Fitting a nanobody to a ChrR-like cupin

This site on a ChrR-like cupin domain-containing protein from Streptomyces poses a problem of mixed chemistry. Its strands present nonpolar side chains, while the neighbouring loops carry acids, histidines and an arginine. A binder has to cover the first kind of surface while paying for any water it strips from the second. All structures and binding effects here are inferred by computation, not observed.

Target sequence: MAGTEALARIDPVELYPGVTAHVLDWTSPADGSDPLPREAYVRFAPGSGYTEPDHHGDTSEIVVVVDGELQDEAGSYPVGSRIRGAQGSTHTPRSEQGCLLYVYFPQR

Starting nanobody: EVQLVESGGGLVQPGRSLTLSCAASGFIKRFYRVGWYRQAPGKQRELVAAIRGKSIKYADSVKGRFTISRDNAKNSIYLQMNSLRPEDTALYYCAARELFDEDSTYWGQGTQVTVSS

Co-folded model of the target and the binder:
Amino acid sequence: MAGTEALARIDPVELYPGVTAHVLDWTSPADGSDPLPREAYVRFAPGSGYTEPDHHGDTSEIVVVVDGELQDEAGSYPVGSRIRGAQGSTHTPRSEQGCLLYVYFPQR
Amino acid sequence: EVQLVESGGGLVQPGRSLTLSCAASGFIKRFYRVGWYRQAPGKQRELVAAIRGKSIKYADSVKGRFTISRDNAKNSIYLQMNSLRPEDTALYYCAARELFDEDSTYWGQGTQVTVSS
Repeated sequence: MAGTEALARIDPVELYPGVTAHVLDWTSPADGSDPLPREAYVRFAPGSGYTEPDHHGDTSEIVVVVDGELQDEAGSYPVGSRIRGAQGSTHTPRSEQGCLLYVYFPQR
Repeated sequence: EVQLVESGGGLVQPGRSLTLSCAASGFIKRFYRVGWYRQAPGKQRELVAAIRGKSIKYADSVKGRFTISRDNAKNSIYLQMNSLRPEDTALYYCAARELFDEDSTYWGQGTQVTVSS
């Protein structure tokens, strides 16, 4: 099942023109700090991408390409690709064809 | 790199109004959390107003007097301050956080608001 219909029921957050996040699960910090996304889908419209380098903070993220294809400086990532965003790394992802990503933060 | 630049501060009499503006150098819509903080001499920095997604929060001391807003098309965040009081005197900072960032907050350098007779 593609996640497209489920995404329509979640208020999107636009990260860049044509790039939207749909948060599925949030942290519940005990110290009262604001929740952070634990899981999300990120959709790239065709031809869209980050217009600034994506800087990964103190928590690693895992990205799975579930539809379409993602590109960055290192290459192309077709459906089924599993990409680990190392702490402190940067890249500038985009998608010429459009894509859907599943993103989660295993340490959150 | 994202930069935030505040403006609109100044010296005003009690009861008057000011509008603070914060111009971002990048695509501000990606900042899921934006807000205004203030720091008076000898005090800790405190939250004044914040927008998190669709929710807005105000410090109790400013509720009903201050209004935060954002204009994503103009890459700007605003604080309308009405009925200003001497205790509102502080350096006011614009702040922004991206949706996925855990601890990184972008800060401006601040704009001074002084409320005095």

Numbering runs sequentially along each chain, not by an antibody scheme. Mutations are always in the binder, and the residues they contact belong to the target. Each round is compared with the reference, the best design so far, initially the starting nanobody.

Round 1 mutates phenylalanine 27 to glutamate in CDR1, and arginine 52 to leucine and lysine 54 to tyrosine in CDR2. The phenylalanine lies on target Leu15, Tyr16 and Pro17, the arginine meets Pro35, and the lysine pairs with Asp11. The predicted interface is worse than the reference's. The new CDR2 residues keep their neighbours, but the Asp11 salt bridge goes and the glutamate finds no stable partner. Either loss could be responsible.

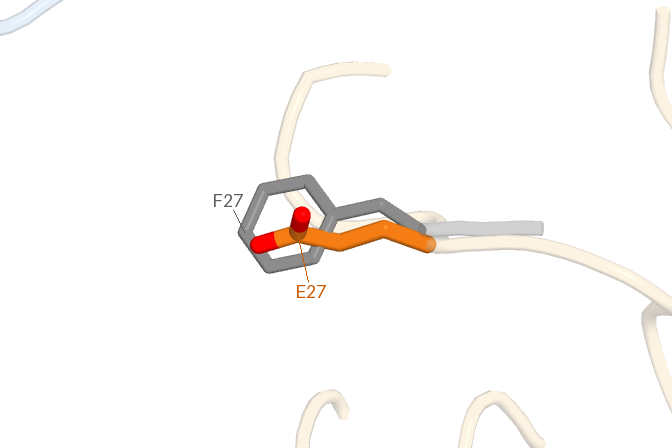
Phenylalanine 27 to glutamate, with the old binder overlaid on the new pose, the old side chain gray and the new orange; target residues, elsewhere blue, are too distant to draw. Throughout, dashed lines are the polar contacts of just the one model drawn; the text counts only contacts that most of the models share.

Round 2 combines arginine 33 to tryptophan in CDR1, arginine 52 to leucine, and, in CDR3, arginine 97 to asparagine and glutamate 102 to aspartate. The arginines respectively pair with target Asp34, meet Pro35 and graze Leu36, while the glutamate pairs with Arg108. These mutations make the binder far less potent in the prediction. The complex cannot be modelled reliably, so no contacts point to a culprit.

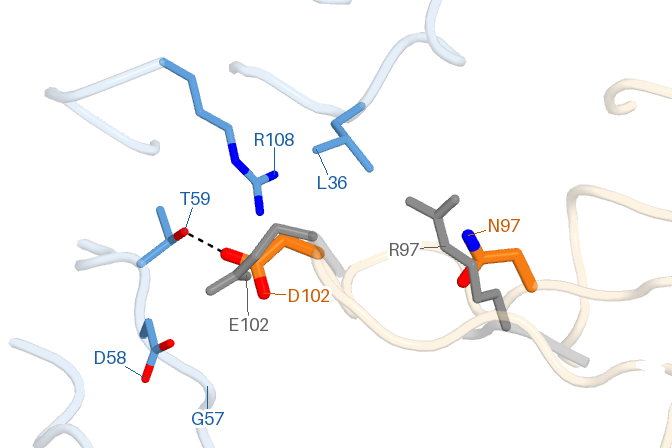
Glutamate 102 to aspartate and arginine 97 to asparagine, with target Leu36, Asp58 and Arg108.

Round 3 changes tyrosine 32 to tryptophan, aspartate 101 to asparagine and glutamate 102 to proline. The CDR1 tyrosine rests on target Val13 and Trp26, and the aspartate only brushes the surface. Besides pairing with Arg108, the glutamate touches Leu36 and Asp58 and hydrogen bonds to the Thr59 backbone. The target is expected to be bound about as well as before. The tryptophan trades Val13 for Pro35, the asparagine bonds to the His55 backbone, and the proline keeps only Leu36. Gains and losses may cancel.

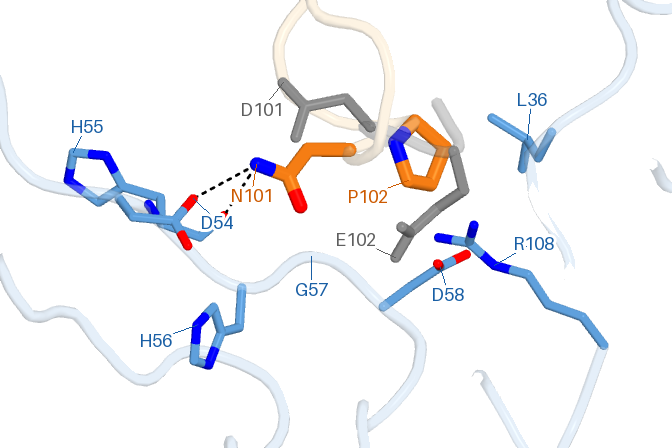
Glutamate 102 to proline and aspartate 101 to asparagine, with target Leu36, His55 and Arg108.

Round 4 brings isoleucine 28 to leucine and glutamate 98 to glycine, at positions without lasting contacts, plus tyrosine 32 to histidine and glutamate 102 to glutamine, beside target Trp26 and Arg108 respectively. The binder is predicted to hold about as tightly. The histidine retains only Trp26 and the glutamine only Leu36. Relief of repulsion from target Asp58 may offset the lost salt bridge.

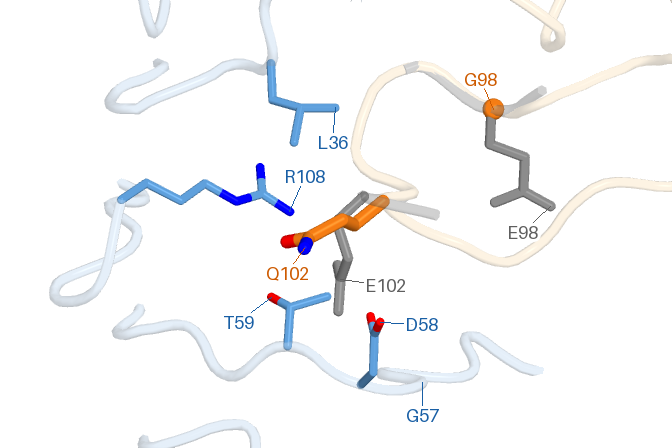
Glutamate 102 to glutamine and glutamate 98 to glycine, with target Leu36, Asp58 and Arg108.

In round 5, consider glutamate 102 to tryptophan alone, again removing the partner of target Arg108 and Thr59. Computed affinity is lowered. The indole touches only Leu36. So did proline and glutamine, so bulk may be the added cost, although their companion mutations blur the comparison.

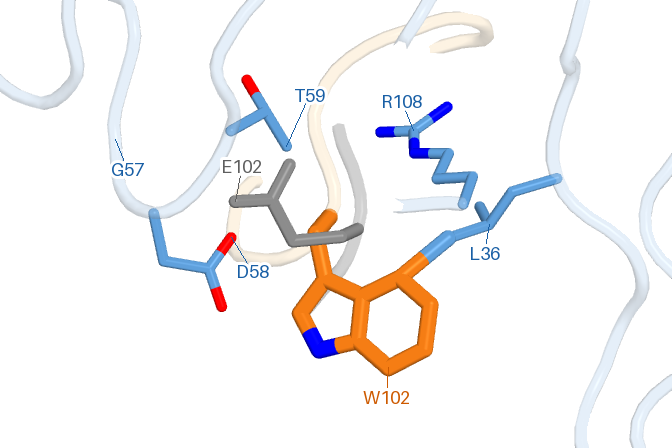
Glutamate 102 to tryptophan, with target Leu36, Thr59 and Arg108.

Round 6 mutates aspartate 101 to tyrosine, replacing a residue that skims target Leu36, His55 and Arg108. The modelled interface is about as good as the reference's. The ring reaches His56, Gly57, Thr59 and Phe105, with a hydrogen bond to Glu61. The contacts do not explain why this brings no gain.

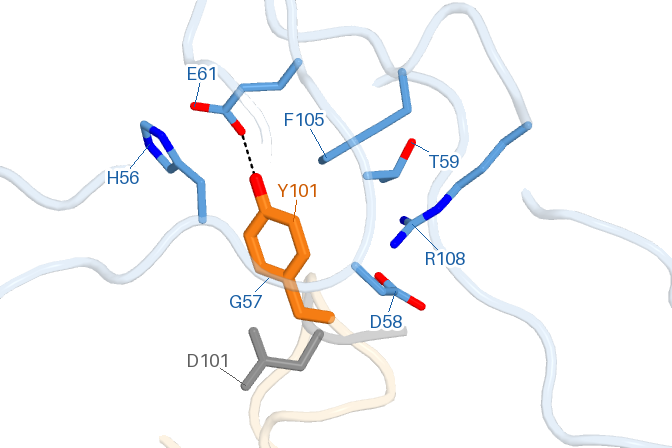
Aspartate 101 to tyrosine, with target His56, Gly57, Glu61 and Phe105.

Round 7 combines phenylalanine 27 to isoleucine, arginine 52 to asparagine, phenylalanine 100 to valine and aspartate 101 to alanine. Binder Phe100, the one not yet met, sits among target Leu15, Ala21, Pro37, Ala40, Val42 and Phe105. Predicted potency falls steeply, and no trustworthy placement emerges. Valine may be too small for that hollow, but the other mutations could contribute.

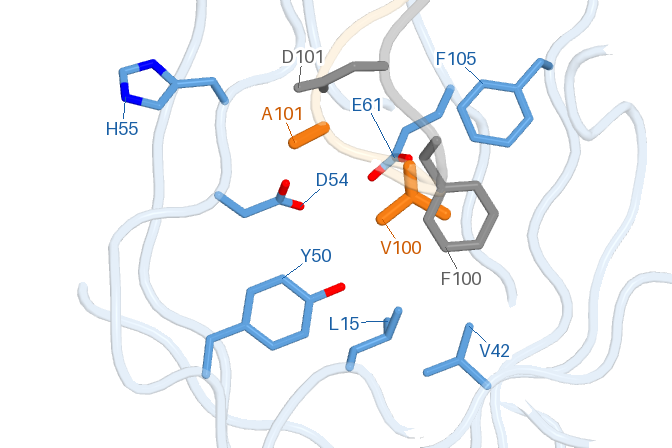
Phenylalanine 100 to valine and aspartate 101 to alanine, with target Leu15, Val42 and Phe105.

Round 8 lengthens the loosely engaged aspartate 101 to glutamate. The target is predicted to be bound about equally well. A new hydrogen bond to the Gly57 backbone is perhaps offset by the like charge of nearby target Asp54. The starting design is still the reference.

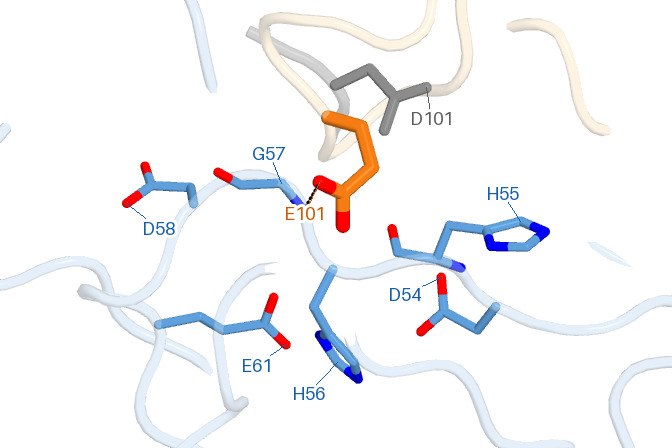
Aspartate 101 to glutamate, with target Asp54 and Gly57.

Round 9 changes lysine 29 to serine, where CDR1 makes a salt bridge with target Glu14. The binder is expected to hold more tightly, and this becomes the reference. The serine bonds to the backbone of Glu14, while binder Arg30 gains hydrogen bonds to that backbone and to Tyr16. The shorter side chain probably lets the loop settle against the strand.

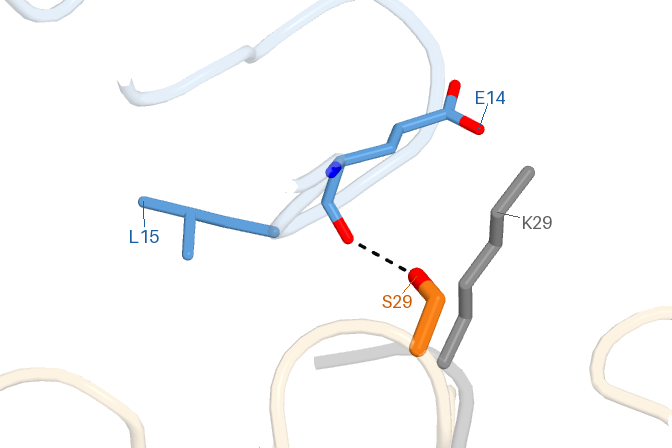
Lysine 29 to serine, with target Glu14 and Leu15.

For round 10, take leucine 99 to tryptophan. This CDR3 leucine nestles among target Val13, Leu15, Val23, Trp26 and Pro37. Computed affinity drops sharply. There is no dependable model to inspect, but an indole is plausibly too large for the space.

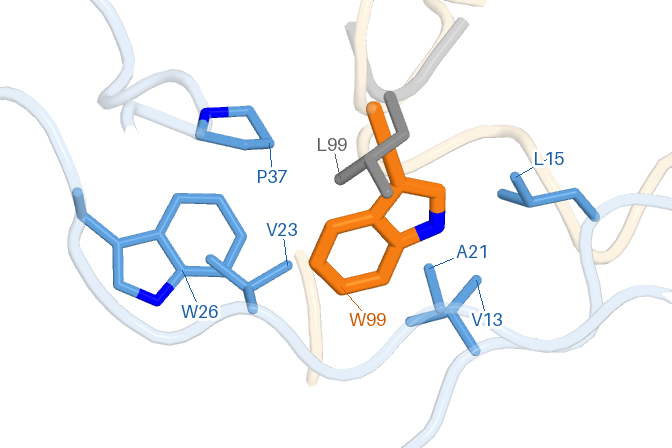
Leucine 99 to tryptophan, with target Val13, Leu15, Val23, Trp26 and Pro37.

Round 11 mutates arginine 33 to asparagine, where the arginine leans on target Asp34. The predicted interface roughly equals that of the reference, which stays. The asparagine hydrogen bonds to Asp34, and binder Arg97 picks up a salt bridge to the same acid, possibly compensating.

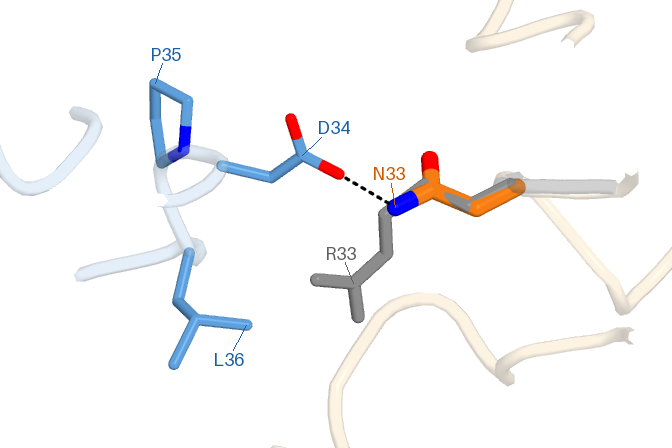
Arginine 33 to asparagine, with target Asp34, Pro35 and Leu36.

Round 12 combines serine 29 to glutamate, tyrosine 32 to histidine, arginine 33 to lysine and glutamate 102 to glutamine. Their respective partners include target Glu14, Val13, Asp34 and Arg108. The set makes the binder less potent in the model. The lysine pairs with Asp34, but the Val13 and Arg108 contacts disappear, and the new glutamate sits near Glu14. Repulsion there is a reasonable suspect, since round 4 tolerated the same histidine and glutamine.

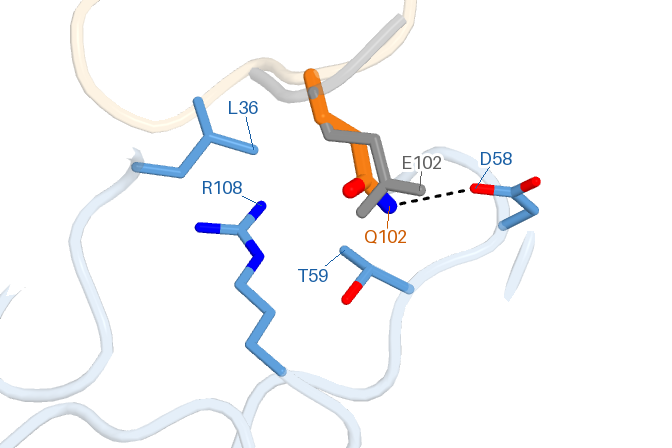
Glutamate 102 to glutamine, with target Leu36, Asp58 and Arg108.

Round 13 alters CDR3 with glutamate 98 to glycine, aspartate 101 to tyrosine, glutamate 102 to aspartate and serine 104 to aspartate. Beforehand, position 98 lies near target Asp54, 101 grazes Leu36, 102 sits by Asp58 and pairs with Arg108, and 104 has no lasting partner. The target is predicted to be bound better, and all four mutations enter the reference. The tyrosine lies against His56, Gly57, Thr59 and Phe105 and bonds to Glu61, while position 102 keeps only Leu36. Because tyrosine alone was neutral earlier, the gain may need both its packing and reduced repulsion from target Asp54 and Asp58.

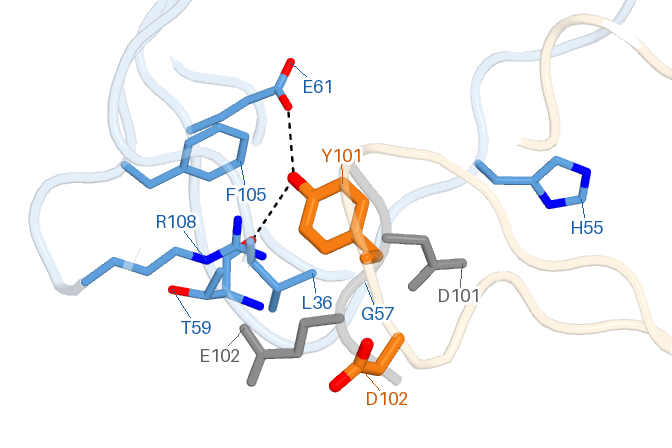
Aspartate 101 to tyrosine and glutamate 102 to aspartate, with target Leu36, Gly57, Glu61 and Phe105.

Round 14 changes isoleucine 28 to leucine, serine 29 to asparagine and arginine 33 to lysine. The isoleucine has no steady partner, the serine now scarcely reaches target Glu14, and the arginine pairs with Asp34. Tighter binding is predicted, and this becomes the reference. The leucine stays unengaged, the asparagine hydrogen bonds to Glu14, and the lysine preserves the salt bridge. Binder Tyr101 and Asp103 also gain contacts with target His55, so the benefit may be distributed.

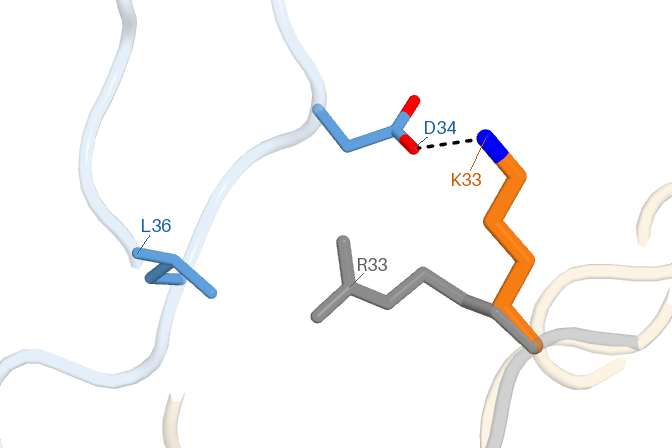
Arginine 33 to lysine, with target Asp34 and Leu36.

In round 15, consider tyrosine 101 to isoleucine. The ring lines the target loop from His55 to Asp58, touches Phe105 and bonds to Glu61. Computed affinity is greatly lowered. Isoleucine merely brushes Asp54 and His55, and binder Asp103 and Asp104 lose hold of His55. A short, branched side chain without a hydroxyl apparently cannot anchor this version of CDR3.

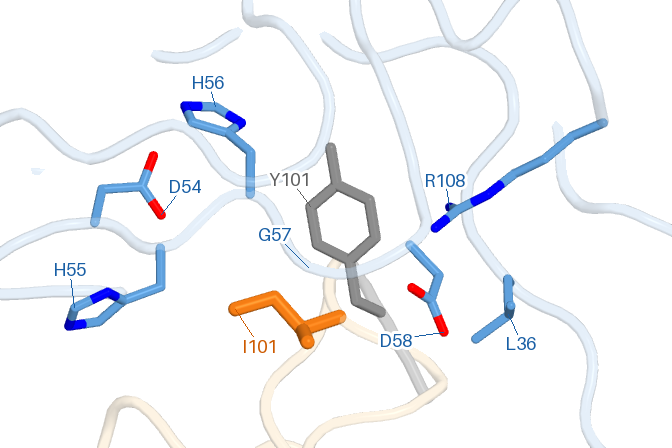
Tyrosine 101 to isoleucine, with the target loop from Asp54 to Asp58.

Round 16 combines phenylalanine 27 to tyrosine, leucine 99 to aspartate and aspartate 103 to asparagine. The old residues respectively cover target Glu14 to Pro17, occupy the hollow by Val23, and bond to His55. The predicted interface is far worse. The tyrosine keeps its packing and adds a bond to Glu14, and the asparagine bonds to Asp58, but position 99 disengages. The likeliest cause is a charge offered to a nonpolar pocket.

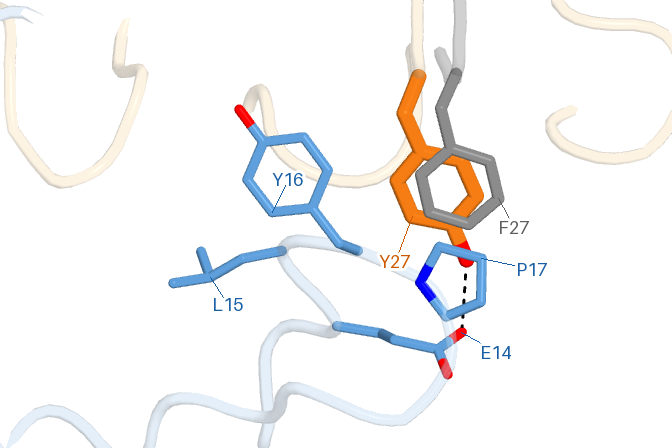
Phenylalanine 27 to tyrosine, with target Glu14, Leu15, Tyr16 and Pro17.

Round 17 mutates lysine 33 to arginine, lysine 54 to arginine, phenylalanine 100 to valine and tyrosine 101 to histidine. The lysines pair with target Asp34 and Asp11, and both rings meet Phe105. The binder is predicted to be far less potent, and it cannot be placed with confidence. Since the arginines conserve charge, suspicion falls on the two ring replacements, though neither is isolated.

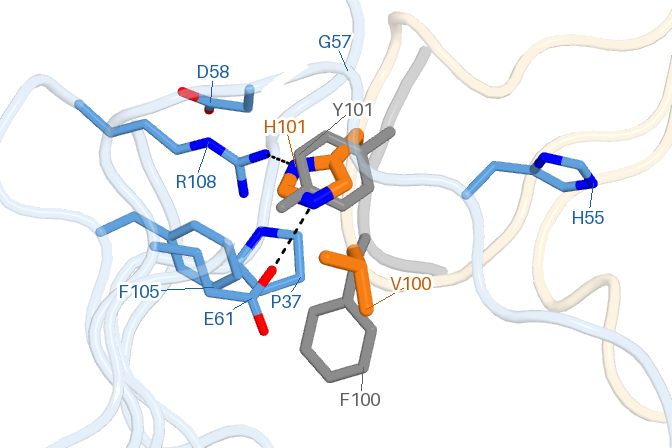
Tyrosine 101 to histidine and phenylalanine 100 to valine, with target Pro37, His55, Glu61 and Phe105.

The best design is that of round 14, with a confidently modelled interface and predicted binding far better than at the start. It carries Leu28, Asn29, Lys33, Gly98, Tyr101, Asp102 and Asp104.

Final sequence: EVQLVESGGGLVQPGRSLTLSCAASGFLNRFYKVGWYRQAPGKQRELVAAIRGKSIKYADSVKGRFTISRDNAKNSIYLQMNSLRPEDTALYYCAARGLFYDDDTYWGQGTQVTVSS

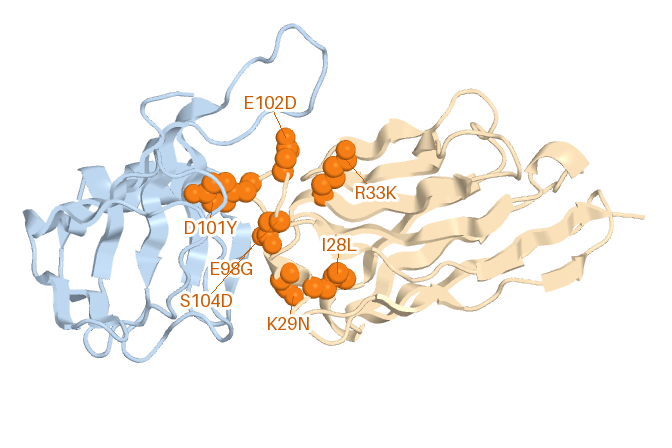
The final complex, target pale blue and binder pale orange, with side chains that differ from the start as orange spheres.

For this target, the predictions favor an interface centred on three consecutive CDR3 residues: leucine at 99 against target Val13, Leu15, Val23 and Trp26, phenylalanine at 100 against Ala21, Pro37, Ala40 and Phe105, and tyrosine at 101 reaching Glu61. The tyrosine pays off in company with glycine at 98 and aspartates at 102 and 104. Around this core, the favored design keeps aromatics at 27 and 32, a small neutral hydrogen bonder at 29, and positive charges at 30, 33 and 54 facing target Glu52, Asp34 and Asp11, although 33 also accepts asparagine. The predictions argue against tryptophan at 99 or 102 and isoleucine at 101. Less certainly, because these come only in combinations, they also disfavor valine at 100 and acids at 27, 29 or 99.